Reading a nanobody's interface with a hydrolase

A histidine on a beta strand, with tyrosines and helices nearby, marks this site on the target, an alpha/beta hydrolase from Alteromonadales. All structures and binding effects here are computed by modelling the interface, not measured.

Target: MVPPYARKDVQIEARPSTENSPEIFGKADLFLSFIENELIPFIENKYSINDNRVLSGFSAGGSFVLYTIVTKPELFNGYFAFSPAAWYDNSIVVQNFKNGLTELSGKPLFLYLSIGGNENEIITGSFKGLLSAIESNAPVNFYYAHHYSENVGHSENPYYSVPKALLAYYEFREKYNTYQPSQVM

Starting nanobody: QVQLQESGGGLVQAGGSLRLSCAASGGTVSSYAMGWFRQAPGKEREFVAASNGLTGSTYYADSVRGRFTISRDNAKNTVYLEMNSLKPEDTAVYYCAASEIYYSYGSFAGLYDFWGQGTQVTVSS

Predicted structure:
Amino acid sequence: MVPPYARKDVQIEARPSTENSPEIFGKADLFLSFIENELIPFIENKYSINDNRVLSGFSAGGSFVLYTIVTKPELFNGYFAFSPAAWYDNSIVVQNFKNGLTELSGKPLFLYLSIGGNENEIITGSFKGLLSAIESNAPVNFYYAHHYSENVGHSENPYYSVPKALLAYYEFREKYNTYQPSQVM
Amino acid sequence: QVQLQESGGGLVQAGGSLRLSCAASGGTVSSYAMGWFRQAPGKEREFVAASNGLTGSTYYADSVRGRFTISRDNAKNTVYLEMNSLKPEDTAVYYCAASEIYYSYGSFAGLYDFWGQGTQVTVSS
Repeated sequence: MVPPYARKDVQIEARPSTENSPEIFGKADLFLSFIENELIPFIENKYSINDNRVLSGFSAGGSFVLYTIVTKPELFNGYFAFSPAAWYDNSIVVQNFKNGLTELSGKPLFLYLSIGGNENEIITGSFKGLLSAIESNAPVNFYYAHHYSENVGHSENPYYSVPKALLAYYEFREKYNTYQPSQVM
Repeated sequence: QVQLQESGGGLVQAGGSLRLSCAASGGTVSSYAMGWFRQAPGKEREFVAASNGLTGSTYYADSVRGRFTISRDNAKNTVYLEMNSLKPEDTAVYYCAASEIYYSYGSFAGLYDFWGQGTQVTVSS
């Protein structure tokens, strides 16, 4: 039996429109400002939604997710980063993420990370760097899950990741997010 | 898919020590979140310890923290539970479990997909 009034959840997916471009990484603050100041208010003004917001991204979009969770963590309840492009520019994304984790406070947060087993060592190395950063720097209210998708390539990883990320996020919401009401009445 | 086999259970006096082993086949332990659970007669299966395969971090139930240690030997594809200062309350069947997904809140049996057959630990007073 499906719940009688499951509301629409808002999910913003960060998808770069082109292949990985250094210019896209350099404009993350502008894109985040648009999301915070224009997109979210527009959606909230136009629809009756709950405060259950998820940001997901693949590759360069995954790096944007990592930027967002440590820069404006209040914007979303859940963050999904699939095969994040964290290797770029001497792994500056990993270092910025690590430093940003020490500044976090407030409500519980959830990060889902995944990587395909057929991805190259540069990508998998930076992924391990992200996990190490979480283990050494994340505060007590920071929750995460990660998956290594054996025999899966870069382009395919989001397809294998999305269902698992949603299930992991649902489990997080049911168990640990006691401050988050399930709907707006 | 990974298969798990526990060993090392037995009878021990209170205050004693045991080391449980969980040998894996059909999968590499470093790719899995690994956990130990236990079930006493008439009780629900409860979390004991977990280990993150990619980072090596460990997590323990409060009732065993400081007494039990989970560890891995990736070369032997084996996970261990070293149990010290054993109490009669530790008497249970101990199960090794594995999940493809690591959860930082991985203290629930429902998060694990693969299970061993269990090994009995009995602590006499």

Numbering runs sequentially along each chain, not by an antibody scheme. Each variant is built on and compared with the baseline, the best design so far.

Does Y102F weaken binding? No, predicted binding rises, and this becomes the baseline. Like tyrosine, the CDR3 phenylalanine rests against the target's Tyr144 and His146 and forms a backbone hydrogen bond with His146, so the hydroxyl seems dispensable. The gain may arise elsewhere: binder Glu100 now forms a salt bridge with target Lys164, and binder Leu111 reaches target Glu171.

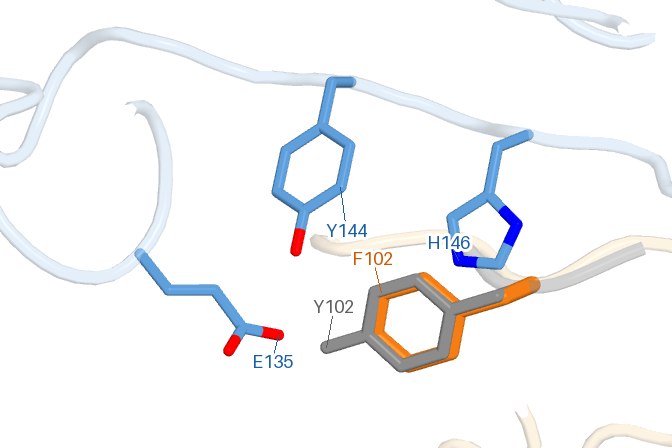
Y102F beside target Tyr144 and His146, with the old side chain gray, the new one orange and target residues blue. Here and below, any dashes link polar atoms that lie close in one sampled model; the text counts only contacts that most of the models share.

Does E100Q/S104F improve affinity? No, predicted affinity drops sharply. In CDR3, Glu100 had paired with target Lys164, and Ser104 had hydrogen-bonded to target Tyr144's backbone. The model now finds no reliable binding arrangement. Lost charge or added bulk could be responsible.

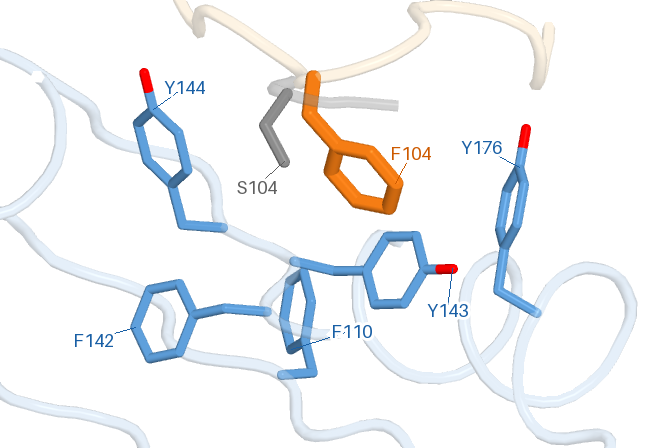
S104F near target Phe110, Tyr143 and Tyr144.

Is N52Q likely to hurt the interaction? Yes, it probably does. In CDR2, glutamine keeps asparagine's hydrogen bond to target His146, leans against that ring and adds a bond to target Glu135. These richer contacts do not explain the decline, though the longer chain may fit awkwardly.

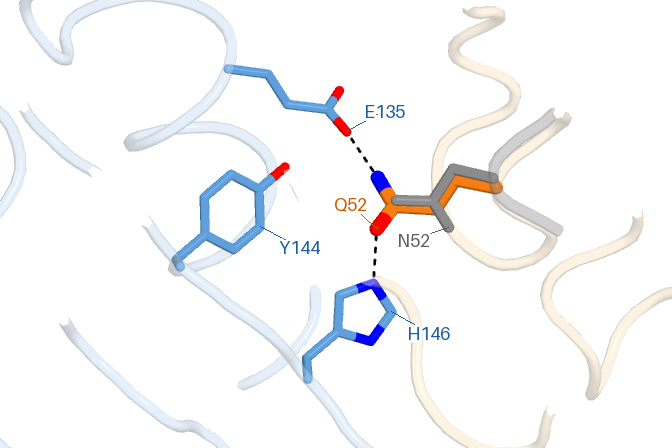
N52Q near target Glu135 and His146.

Should E100K/L111W be a priority? No, predicted binding falls steeply. Lysine gives up the salt bridge to target Lys164 and only grazes target His146 and His147. Further along CDR3, tryptophan hardly meets target Glu171, where leucine had rested, and the binder shifts. Charge reversal and bulk are both plausible causes.

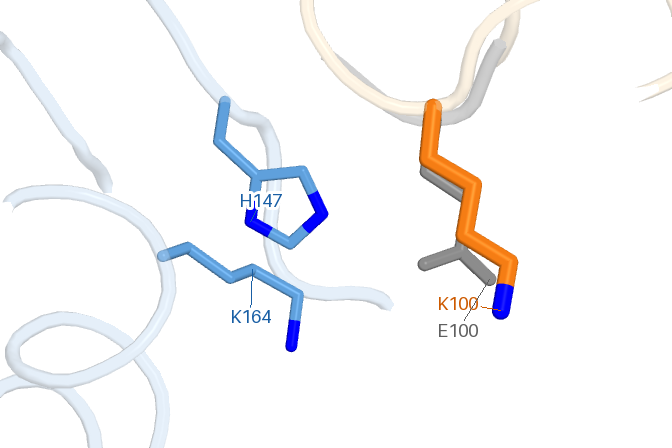
E100K near target His147 and Lys164.

Does binding go down with F102Y/F108V? Yes, in the model it does. Tyrosine keeps the same contacts, but binder Glu100 trades its salt bridge for a hydrogen bond to target His147. Valine in CDR3 loses phenylalanine's contact with target Lys175. Tyr102 was already the less favored choice, so valine's share is unclear.

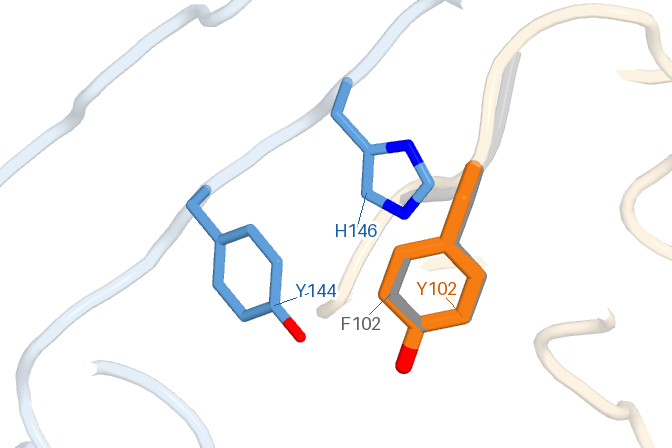
F102Y beside target Tyr144 and His146.

Does L54S raise affinity? No, computed affinity drops. This CDR2 leucine nestles among the target's Phe127, Lys128, Leu131 and His146, whereas serine only skims the latter pair. The binder shifts, and its Thr55 loses its hold on target Leu131 and Glu135. The patch seems to need hydrophobic bulk.

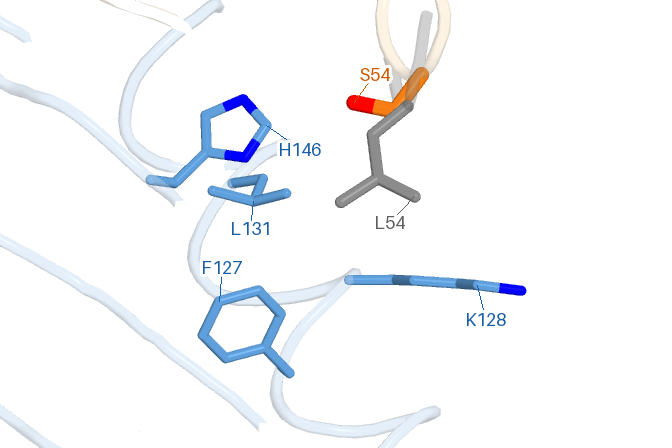
L54S near target Phe127, Lys128, Leu131 and His146.

Could Y105F harm the interaction? No, it is predicted to help, and it joins the baseline. This CDR3 ring gives up a hydrogen bond to target Ala168's backbone and contact with target Tyr176. It stays against the target's Phe110, Tyr143 and Phe172 and gains Glu171 and Lys175. Without the hydroxyl, it may settle better into these largely aromatic surroundings.

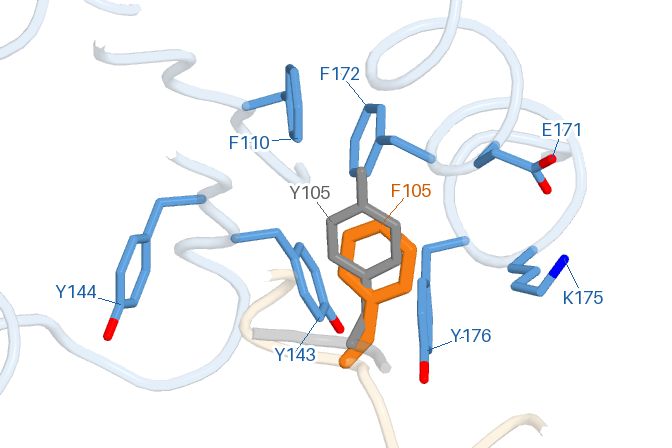
Y105F among target Phe110, Tyr143, Phe172 and Lys175.

Is F105V worth prioritizing? No, modelled binding falls a long way. Valine touches the target's Tyr143 and Tyr176 but loses Phe110, Glu171, Phe172 and Lys175. It is hydrophobic, yet apparently too small to replace a ring.

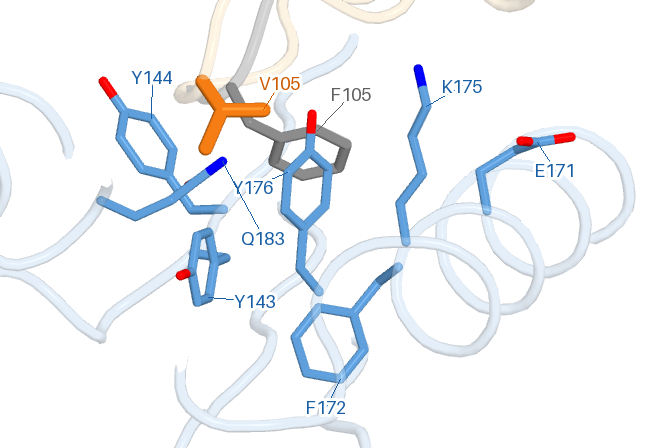
F105V near target Tyr143, Phe172 and Tyr176.

Does F108D lower binding? No, predicted binding stays about level, and the baseline keeps Phe108. Aspartate replaces packing against target Lys175 with a salt bridge to it. Lysine offers both a hydrocarbon stem and a charged tip, which may make this an even trade.

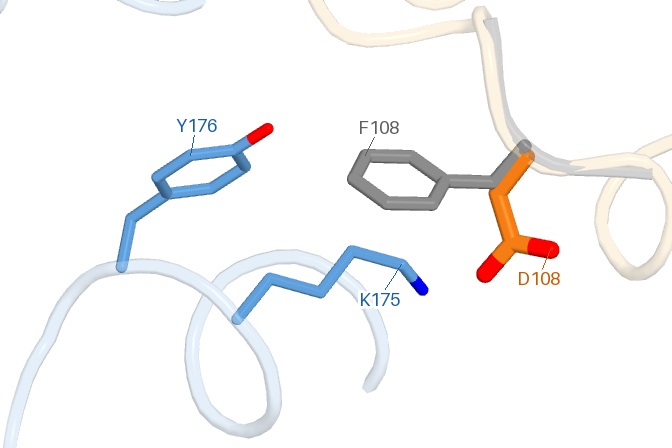
F108D near target Lys175 and Tyr176.

Does S31T/N52D strengthen binding? Yes, predicted affinity improves, and both substitutions carry forward. In CDR1, threonine keeps serine's hydrogen bond to target Glu150 and adds packing against target Tyr148, plausibly through its extra methyl group. Aspartate preserves the bond to target His146, despite lying near the like-charged target Glu135. Neither substitution can be credited alone.

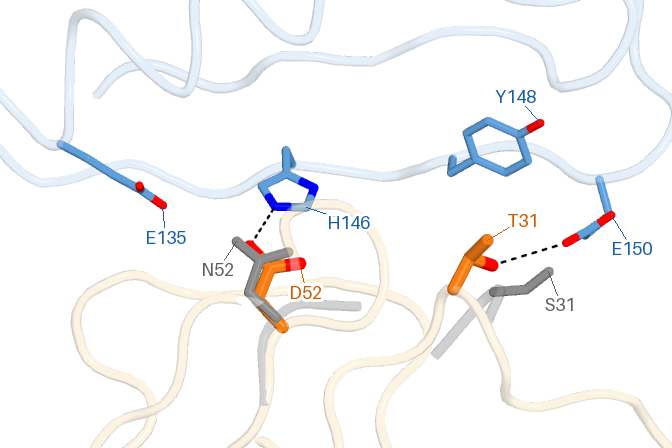
S31T/N52D near target Glu135, His146, Tyr148 and Glu150.

Would S104K damage the interaction? Yes, the predicted damage is large. Serine's hydrogen bonds to target Tyr144 vanish, including the link between backbones. The binder shifts, its Phe105 leaves target Phe110 and Tyr143, and its Glu100 salt bridge breaks. Together with the earlier Phe104 variant, this suggests little room beside the strand.

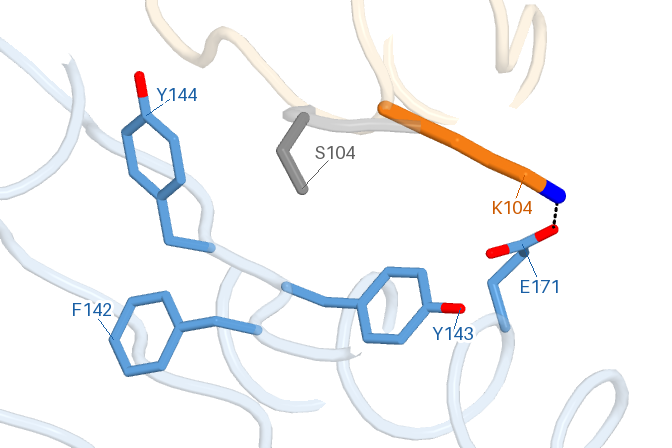
S104K near target Tyr143 and Tyr144.

Should D52L be high on the list to make? No, computed binding falls sharply. Leucine removes the like-charge pairing with target Glu135 and still touches target His146, but cannot hydrogen-bond to it. Binder Glu100 also loses its salt bridge. Given the glutamine result, this position seems to favor a side chain both short and polar.

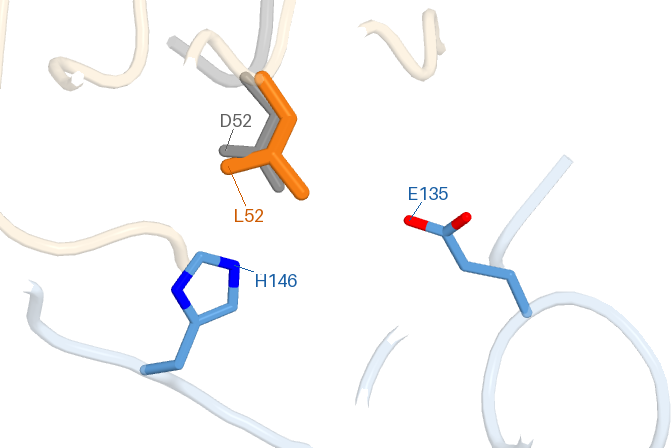
D52L near target Glu135 and His146.

Does L111R reduce binding? Yes, modelled binding goes down. Leucine lay against the target's Glu171 and Lys175. Arginine forms a salt bridge with the former but brings positive charge near the latter, and binder Glu100 parts from target Lys164. These costs may outweigh the new pairing.

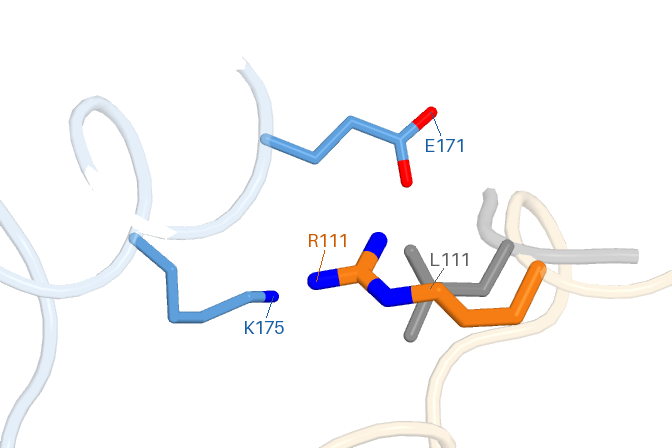
L111R near target Glu171 and Lys175.

Is affinity better with Y59H? No, predicted affinity drops heavily. This CDR2 tyrosine only brushes the target's Glu135 and Tyr144, and histidine makes no lasting contact. Such light contact hardly explains the loss. Binder Glu100, Phe105 and Leu111 also lose contacts, so the tyrosine may support CDR3 indirectly.

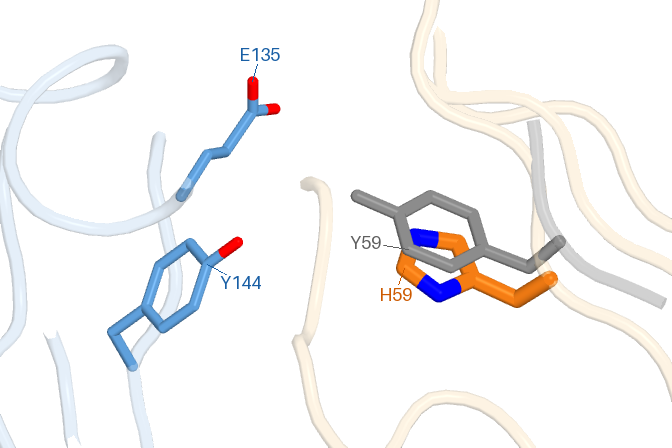
Y59H near target Glu135 and Tyr144.

Is Y103R likely to impair the interaction? Yes, severely so in the model. This CDR3 tyrosine covers the target's Ala145 and Ala168. Arginine leaves them for a salt bridge with target Glu171, while binder Phe105 and Leu111 lose target Lys175. The charge pair seems a poor exchange for covering that nonpolar surface.

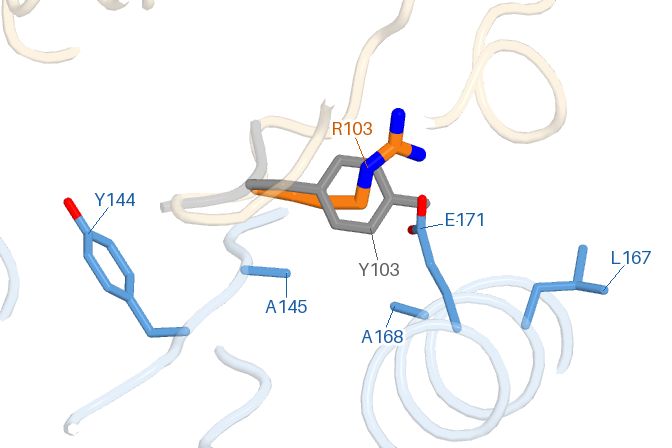
Y103R near target Ala145, Ala168 and Glu171.

Does Y103T deserve priority? No, expected binding falls steeply. Threonine retains target Ala145 but misses Ala168. Binder Glu100 swaps its salt bridge for backbone bonds to the target's Tyr148 and Glu150, and binder Phe105 and Phe108 lose target Lys175. A broad ring appears useful for spanning strand and helix.

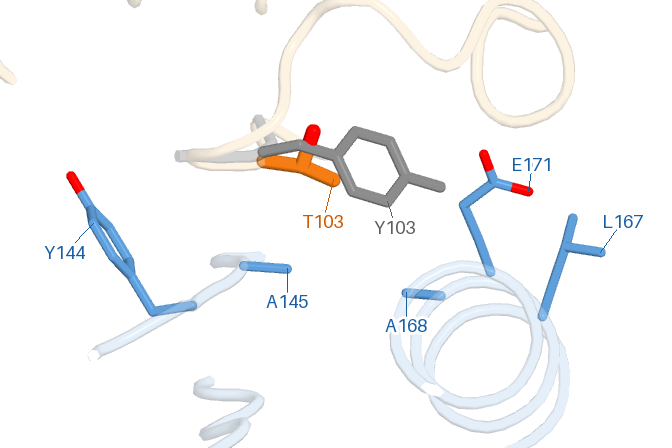
Y103T near target Ala145 and Ala168.

The best design overall carries S31T/N52D/Y102F/Y105F. Its interface is confidently modelled, and its predicted binding is far better than that of the start.

Final nanobody: QVQLQESGGGLVQAGGSLRLSCAASGGTVSTYAMGWFRQAPGKEREFVAASDGLTGSTYYADSVRGRFTISRDNAKNTVYLEMNSLKPEDTAVYYCAASEIFYSFGSFAGLYDFWGQGTQVTVSS

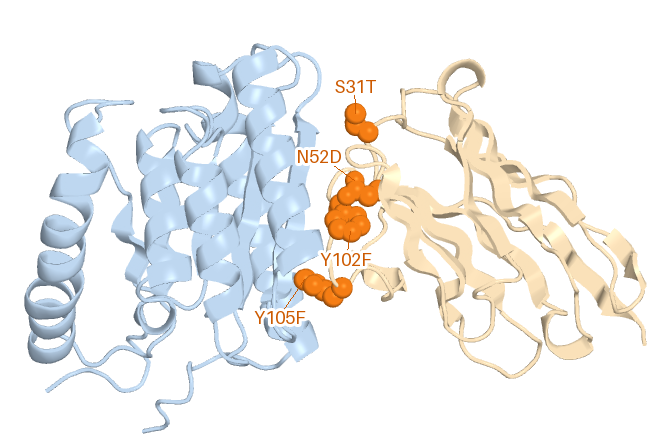
The whole final complex, with the target pale blue, the binder pale orange and side chains that differ from the start as orange spheres.

The predictions favor a CDR3 that lies along the target's strand, with binder Phe102 and a small Ser104 making backbone bonds to target His146 and Tyr144. Binder position 103 suits tyrosine over the target's alanines, and 105 suits phenylalanine in the aromatic patch. Binder Glu100 pairs with target Lys164, a bridge lost in many weaker variants. Near target Lys175, binder position 108 accepts phenylalanine or aspartate, and 111 does best with leucine among the residues tried.

Outside CDR3, the predictions favor hydrophobic Leu54, retained Tyr59 and a short hydrogen-bonding side chain at 52, with Asp52 and Thr31 supported only as a pair. They argue against bulk at 104, shrinking 54, 103 or 105, and giving up nonpolar packing for an arginine salt bridge to target Glu171.